# Mutating an antibody against a viral helix-turn-helix protein

The target is a DNA-binding protein with a helix-turn-helix domain, from a viral metagenome; the sequence may cover just one domain. The binder is an antibody Fv.

Target: MDGLRLLEKTAVPRILVLLLNGKLSRRDFKINVQGGYKTTRKALSVLLEAGLISETQESRHPYRLWTELTPKGYSVARLLDILDVEIRRVIVE

Starting binder: VH: QVQLVQSGAEVKKPGSSVKVSCKASGGTFINFGISWVRQAPGQGLEWMGGIIIILGRTNYAQKFQGRVTITADESTSTAYMELSSLRSEDTAVYYCARAELYNLGKSFWGQGTLVTVSS VL: DIQMTQSPSSLSASVGDRVTITCRASQSISRLLNWYQQKPGKAPKLLIYASKWLESGVPSRFSGSGSGTDFTLTISSLQPEDFATYYCQQDKSLLYTFGQGTKVEIK

Computed backbone of the complex, before any changes:
């Protein structure tokens, strides 16, 4: 898959950077990611297929589905975060 | 496989400067963040500063701001750390370390360079 | 700057013991914490990155946990080669900082 094409998909870069803070439930994505359920679900599916995130479901009620970065996803997300910081610095200057 | 080879030990007088080199081989040099970390005898690790080579962005610990300059030469795949206005408390082993920006979980350290500051 | 505080500063343990070292950040660093091992006369060696992931070649007796401000390195069954000094290091900020170190000595 073309790396830039992956990053152009709605919410994908934002979700990756958000997951640097730790695993997130589907509710956490709903609160923190614009674009609604369909956009979030599609982005998570793409990231899962790319091997950049993994999912773990709780075995007891409320059976929450947790999403977290894989080691490869962590590498990509850290680079995006560093780039975001640099872009903001350049814009201010 | 990445290797970081540092310049040899130096003996310096107070008030002078030292410039330690760190030559990288293996991997793509511009994909690296290079950090400089020192360790005084019997003491812990102290981060001094680093450079994100592809961006040309340097960051320095506040303690060393104004005394340390970190540079990189892409043509020779070599990073440099220069510390000025040396004092006896700057006697330490100076390490360069590479954090791969694209492959986290890999960390490579140079062999260390002893800098001794004495009269 | 983000301050990193390790506990304890040193400990004595026997081969086979379970050893736990803690590290506290002065502000949240999420999971962006690394653990290093250093033996005398050698450069530090990365053991764990991102709080919990083992570096290639690191024995499974090493594990890490934590997020936010409190982090733990555990050695489940101490081996003779594990007597060393251990450092935590945050990489949330590009102004990296190390903890003061924890020396693990043979009893």
């Amino acid at each position: 898959m073309d790396g830039l094409r992956l990053l152009e998909k709605t919410a994908v870069p934002r979700i990756l950077v958000l997951l640097l803070n730790g695993k997130l439930s589907r509710r956490d994505f709903k609160i923190n990611v614009q674009g609604g359920y369909k956009t979030t679900r599609k982005a998570l599916s793409v990231l899962l297929e790319a091997g950049l995130i993994s999912e773990t479901q709780e075995s007891r009620h409320p059976y929450r589905l947790w999403t977290e970065l894989t080691p490869k996803g962590y590498s990509v997300a850290r680079l995006l975060d560093i780039l975001d910081v640099e872009i903001r610095r350049v814009i201010v200057e | 496989q990445v290797q970081l080879v540092q310049s040899g030990a130096e003996v310096k007088k107070p008030g002078s400067s030292v410039k330690v080199s760190c030559k990288a081989s293996g991997g793509t040099f511009i994909n690296f963040g290079i950090s400089w970390v020192r360790q005084a005898p019997g003491q812990g690790l102290e981060w001094m500063g680093g450079i994100i080579i592809i961006l040309g962005r340097t960051n320095y610990a506040q303690k060393f701001q104004g005394r340390v300059t970190i540079t990189a030469d892409e043509s020779t795949s070599t990073a440099y750390m220069e510390l000025s206005s040396l004092r006896s408390e700057d006697t330490a082993v100076y390490y360069c370390a590479r954090a791969e920006l694209y492959n986290l979980g890999k960390s490579f350290w140079g062999q260390g360079t002893l800098v001794t500051v004495s009269s | 700057d983000i301050q990193m505080t390790q506990s304890p500063s040193s400990l004595s343990a026997s081969v086979g013991d379970r050893v736990t070292i803690t590290c506290r950040a002065s502000q949240s660093i999420s999971r962006l914490l690394n653990w290093y091992q250093q033996k005398p006369g050698k450069a530090p060696k990365l053991l764990i990155y991102a709080s919990k992931w083992l570096e290639s070649g690191v024995p499974s007796r090493f594990s890490g946990s934590g997020s936010g401000t409190d982090f733990t390195l555990t050695i489940s069954s101490l081996q003779p080669e594990d007597f060393a000094t251990y450092y935590c290091q945050q990489d949330k900020s590009l102004l990296y900082t190390f903890g003061q170190g924890t020396k693990v000595e043979i009893k």

The site is mostly helical, running from P71 to R89, with L20, N21 and strand residues E68 and L69 alongside. Binder residues carry H: (heavy chain) or L: (light chain) and are numbered sequentially along each chain; target residues have no prefix. Each mutant is compared with the parent, the best design so far. All structures and binding outcomes here are computed predictions, not laboratory measurements.

## H:L101I

Does H:L101I leave predicted binding intact? Yes, essentially untouched. Leucine and isoleucine both rest against L79 from CDR-H3, so branching seems to matter little here. The parent stays.

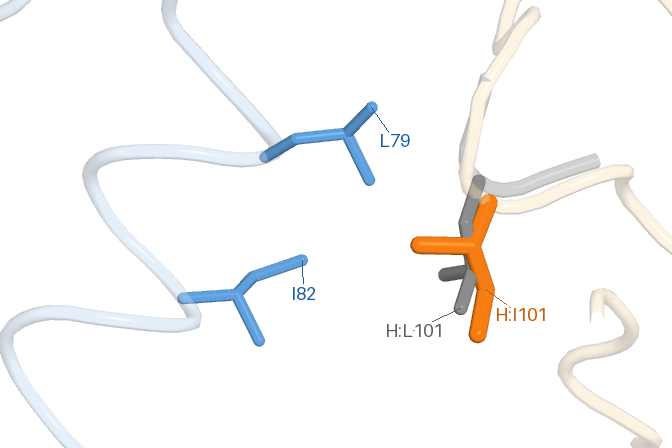
H:L101I near L79 and I82, with the old side chain gray, the new one orange and target residues blue. Here and below, any dashes link polar atoms that lie close in one sampled model; a bond that most other predictions lack is treated as absent in the text.

## H:L55F and L:S30G

Is predicted binding lower or higher after H:L55F and L:S30G? Higher. In CDR-H2, leucine packs against E86, while the larger phenylalanine also reaches L83. In CDR-L1, glycine gives up serine's hydrogen bond to N21 and only grazes L20 and N21. Extra hydrophobic contact may help, but neither mutation is tested alone. This mutant becomes the parent.

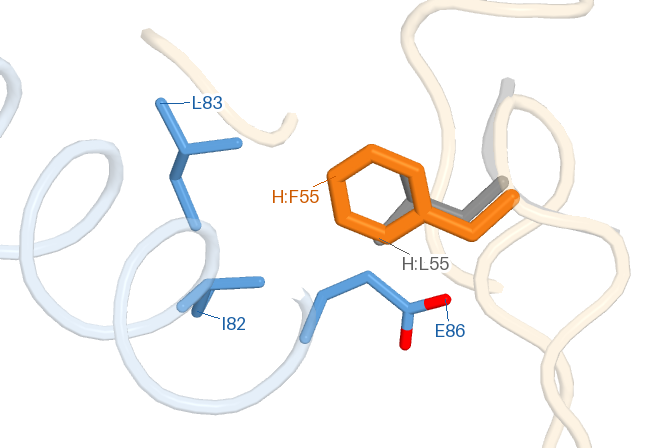
H:L55F beside I82, L83 and E86.

## H:R57K and L:W53Y

Could H:R57K with L:W53Y cost the binder some grip? Yes, the predicted grip loosens drastically. In the parent, H:R57 forms salt bridges with E86 and E93, and L:W53 in CDR-L2 covers L69, T70, P71 and Y74. The mutant cannot be placed reliably on the target, so contacts cannot explain the loss. Both mutations are dropped.

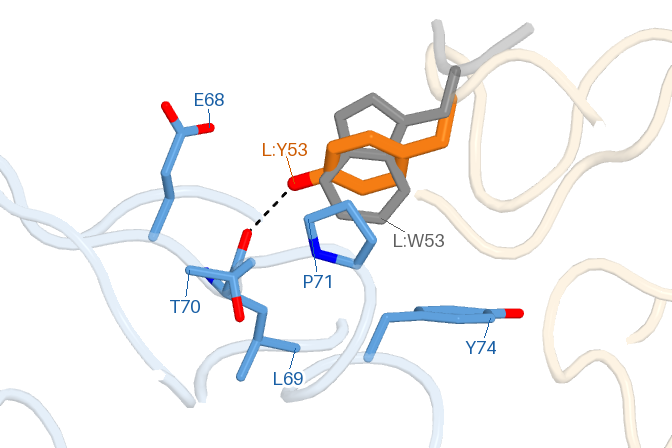
L:W53Y with E68, L69, T70, P71 and Y74.

## H:Y102S

Will the target be bound less tightly after H:Y102S? No, about equally tightly in the model. Serine loses tyrosine's packing on L79 but keeps the backbone hydrogen bond to S75, suggesting that this CDR-H3 ring is dispensable. The parent stays.

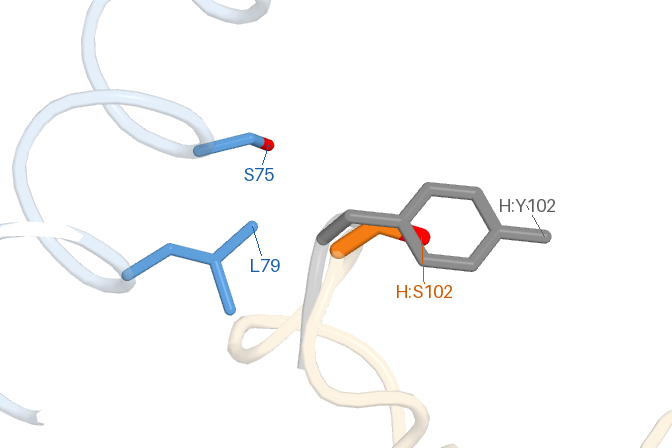
H:Y102S near S75 and L79.

## H:Y102L

How does the H:Y102L mutant bind compared with the parent? Much the same, by prediction. Leucine keeps the L79 contact and loses the bond to S75, the reverse of serine. Neither contact seems essential by itself, and the parent is retained.

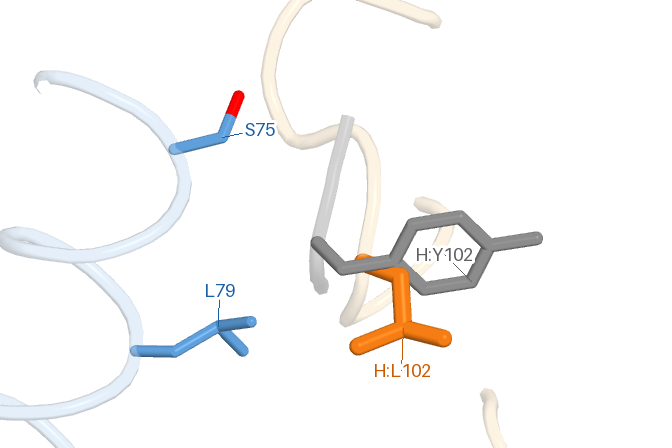
H:Y102L near S75 and L79.

## H:F55Y and L:G30T

Do H:F55Y and L:G30T improve binding, or are they a liability? Together they are a large predicted liability. Tyrosine keeps E86 but trades L83 for a hydrogen bond to R89, while threonine presses on L20 and N21. Elsewhere, L:S67 bonds to the N21 backbone and L:K92 pairs with D81, but the H:R57–E93 salt bridge and H:N59–R89 hydrogen bond disappear. Either added group may shift the fit unfavorably. Neither is kept.

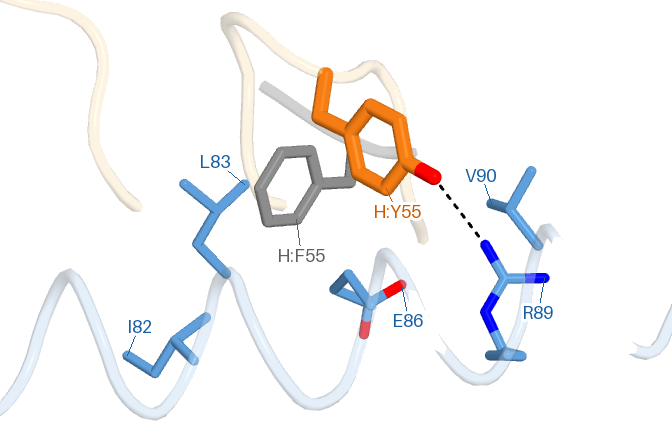
H:F55Y among I82, L83, E86 and R89.

## H:Y102S and L:W53L

Do H:Y102S and L:W53L leave predicted binding intact? No, they impair it. Serine now only brushes S75. Leucine retains P71 and Y74 but misses tryptophan's L69 and T70 contacts, and H:L104 leaves Y74. Since H:Y102S alone is neutral, L:W53L is the likelier cause, perhaps because this patch suits a flat ring. The parent stays.

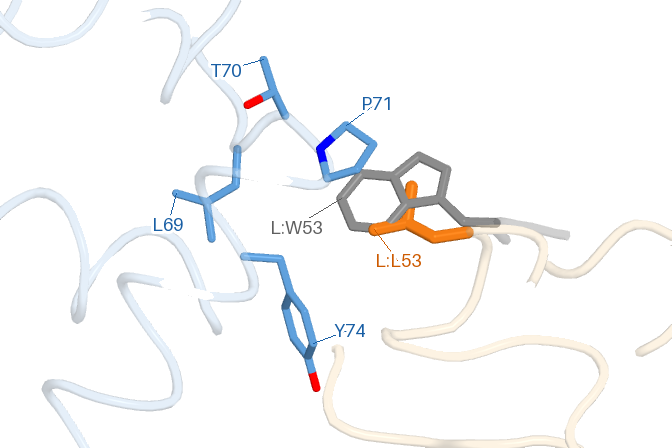
L:W53L with L69, T70, P71 and Y74.

## H:Y102D and L:Y96F

Is predicted binding lower or higher after H:Y102D and L:Y96F? Higher. Aspartate packs on S75 and L79, and a side-chain hydrogen bond to S75 replaces the backbone one. In CDR-L3, phenylalanine loses tyrosine's faint touch on R78; H:L104 also leaves Y74. An acid may suit the neighborhood of R78, but the credit cannot be divided. Both mutations enter the parent.

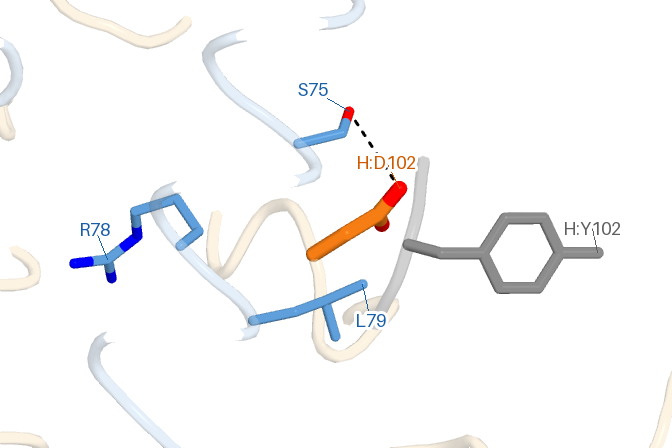
H:Y102D beside S75, R78 and L79.

## L:G30Y and L:D91Y

Could L:G30Y with L:D91Y cost the binder some grip? Yes, the modelled grip loosens greatly. L:Y30 lies against L20 and N21, where glycine makes little contact. L:Y91, in CDR-L3, packs on and hydrogen-bonds to Y74 and keeps the backbone bond to R78, but loses aspartate's salt bridge with that arginine. The L:R31–E68 salt bridge also goes. Lost charge pairing, added bulk or both may be responsible. The mutant is discarded.

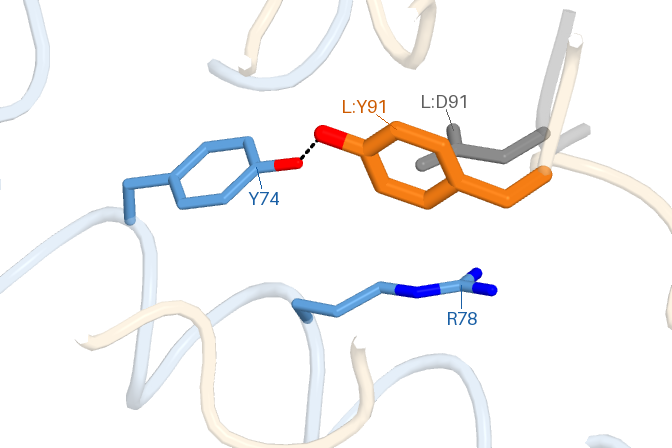
L:D91Y with Y74 and R78.

## L:R31I

Will the target be bound less tightly after L:R31I? No, more tightly, the model predicts. Arginine touches G22 and pairs with E68; isoleucine instead packs on L20 and Y74, keeping the backbone-to-backbone hydrogen bond with L20. H:D102 loses its bond to S75, and L:W53 leaves L69 and Y74. Covering hydrophobic surface from CDR-L1 apparently outweighs these losses and the salt bridge. This becomes the parent.

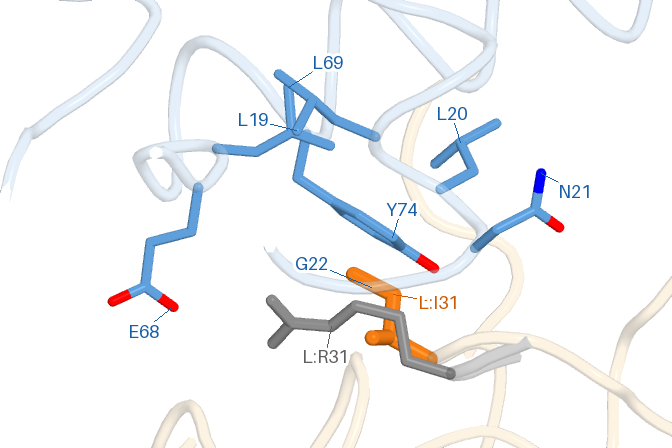
L:R31I near L20, G22, E68 and Y74.

## H:F55H and L:I31L

How does the mutant with H:F55H and L:I31L bind compared with the parent? More weakly, by prediction. The more polar histidine scarcely reaches E86, against which phenylalanine packs. Leucine keeps both the bond and the packing with L20 but touches G22 instead of Y74. Either packing loss could explain the decline, and the parent stays.

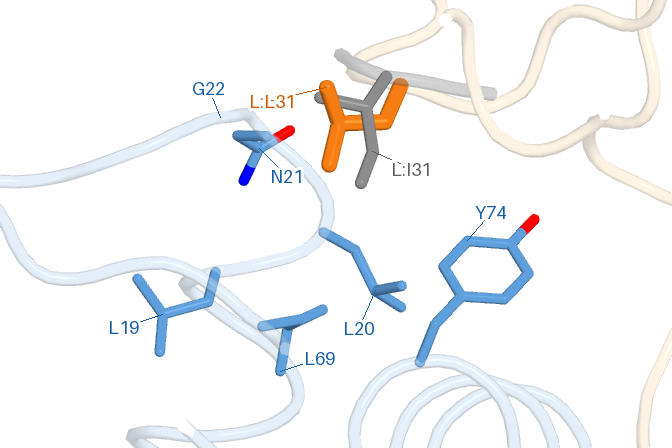
L:I31L near L20, G22 and Y74.

## H:D102S

Does H:D102S improve binding, or is it a liability? Neither; it is predicted to be neutral. Aspartate rests on S75 and L79, whereas serine has no lasting contact. The charge therefore seems unnecessary in this parent, which is retained.

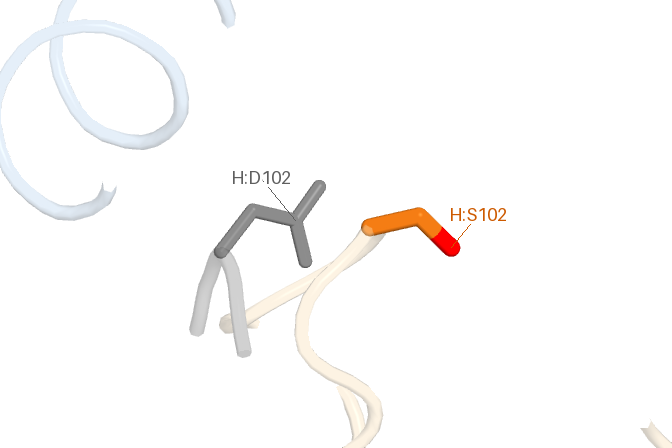
H:D102S, with the old binder overlaid on the new pose and no target residue close enough to draw.

## L:W53F

Does L:W53F leave predicted binding intact? Yes, essentially untouched. Tryptophan in this parent packs only on P71; phenylalanine covers P71 and T70. A smaller nonpolar ring seems sufficient, but brings no gain and is not adopted.

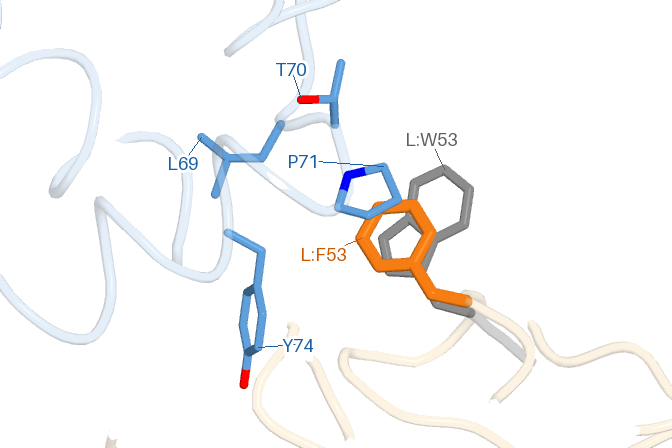
L:W53F with L69, T70, P71 and Y74.

## H:R57T and L:W53F

Is predicted binding lower or higher after H:R57T and L:W53F? Neither; essentially the same. Phenylalanine again covers T70 and P71. Threonine replaces the E86 salt bridge with a hydrogen bond and still packs on R89, without arginine's nearby positive charge. Weaker attraction and less repulsion may cancel. The parent stays.

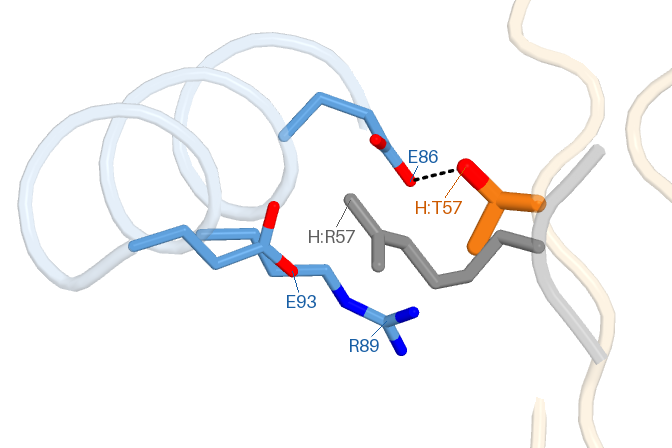
H:R57T near E86, R89 and E93.

## H:D102S and L:W53F

Could H:D102S with L:W53F cost the binder some grip? No, the predicted grip stays as before. Serine exchanges packing on S75 and L79 for a backbone bond to S75, phenylalanine adds T70 to P71, and H:L104 regains Y74. These individually neutral mutations remain neutral together and are not kept.

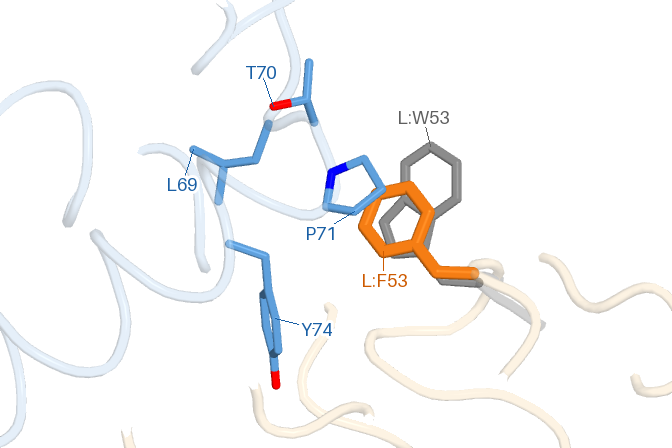
L:W53F beside T70, P71 and Y74.

## L:E55Q

Will the target be bound less tightly after L:E55Q? No, about equally tightly in the model. Neither residue at this CDR-L2 position holds a contact with the target, which probably explains why the charge matters little. H:D102 slips off L79 without evident cost. The parent stays.

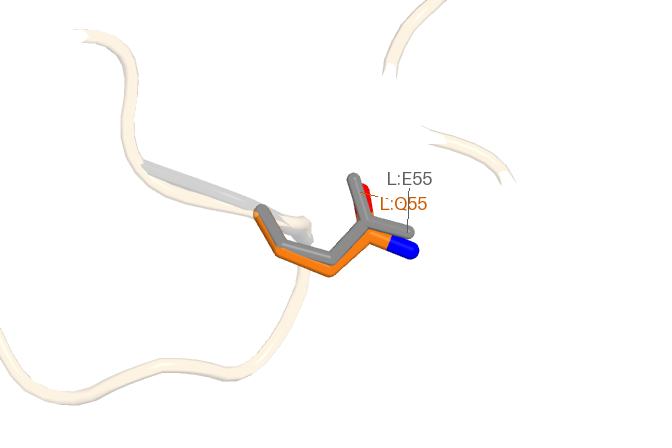
L:E55Q, with no target residue close enough to draw.

## L:G30S and L:L32I

How does the mutant with L:G30S and L:L32I bind compared with the parent? It is predicted to bind more weakly. Serine restores the hydrogen bond to N21 that glycine lacks. Leucine spans Y74 and R78, but isoleucine reaches only R78. Losing Y74 may hurt, as may a side chain at L:30; the pair cannot separate these effects. Both are dropped.

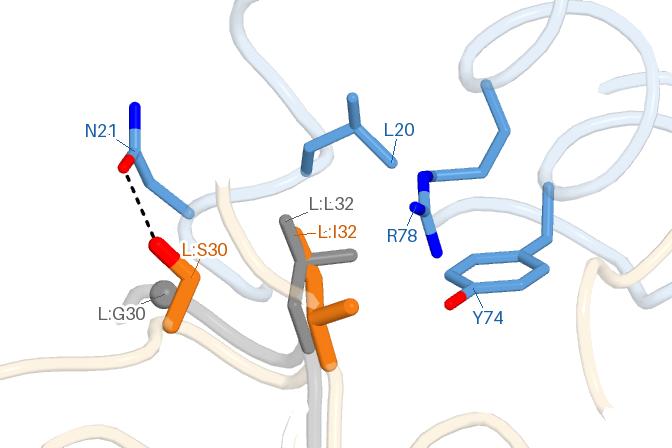
L:L32I and L:G30S with L20, N21, Y74 and R78.

## H:I30L

Does H:I30L improve binding, or is it a liability? Neither; the prediction is neutral. This CDR-H1 position has no stable target contact with either residue, and H:D102 again leaves L79 with little apparent effect. The parent stays.

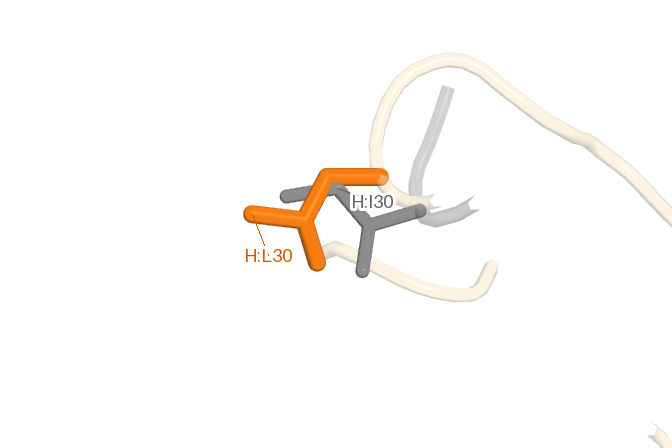
H:I30L, with no target residue near enough to show.

## What this target wants from a binder

The best design carries H:L55F, H:Y102D, L:S30G, L:R31I and L:Y96F. It is predicted to bind far better than the starting antibody, with a confidently modelled interface.

Final binder: VH: QVQLVQSGAEVKKPGSSVKVSCKASGGTFINFGISWVRQAPGQGLEWMGGIIIIFGRTNYAQKFQGRVTITADESTSTAYMELSSLRSEDTAVYYCARAELDNLGKSFWGQGTLVTVSS VL: DIQMTQSPSSLSASVGDRVTITCRASQSIGILLNWYQQKPGKAPKLLIYASKWLESGVPSRFSGSGSGTDFTLTISSLQPEDFATYYCQQDKSLLFTFGQGTKVEIK

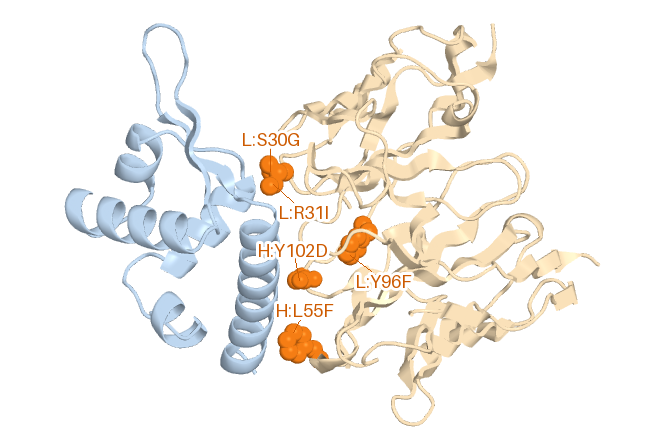
The final complex, with the target pale blue, the binder pale orange and side chains that differ from the start as orange spheres.

The predictions favor hydrophobic packing around Y74, supplied by L:I31, L:L32, L:Y49 and L:A50. Isoleucine at L:31, which also covers L20, is the only gain traced to a single mutation. Against P71, they favor tryptophan or phenylalanine at L:53. Farther along the site, the best design sets H:F55 against E86 and H:L104 against I82.

Charge pairs remain at L:D91–R78, L:K52–E68 and H:R57–E86, although the first is never tested alone, the second is untested, and threonine can replace the arginine in the third. H:102 accepts varied side chains, and conservative mutations at H:101, H:30 and L:55 change little.

The predictions argue for keeping glycine at L:30 and for caution with tyrosine or histidine at H:55, leucine at L:31, isoleucine at L:32, leucine or tyrosine at L:53, lysine at H:57 and tyrosine at L:91. All these warnings come from double mutants, so individual blame remains uncertain.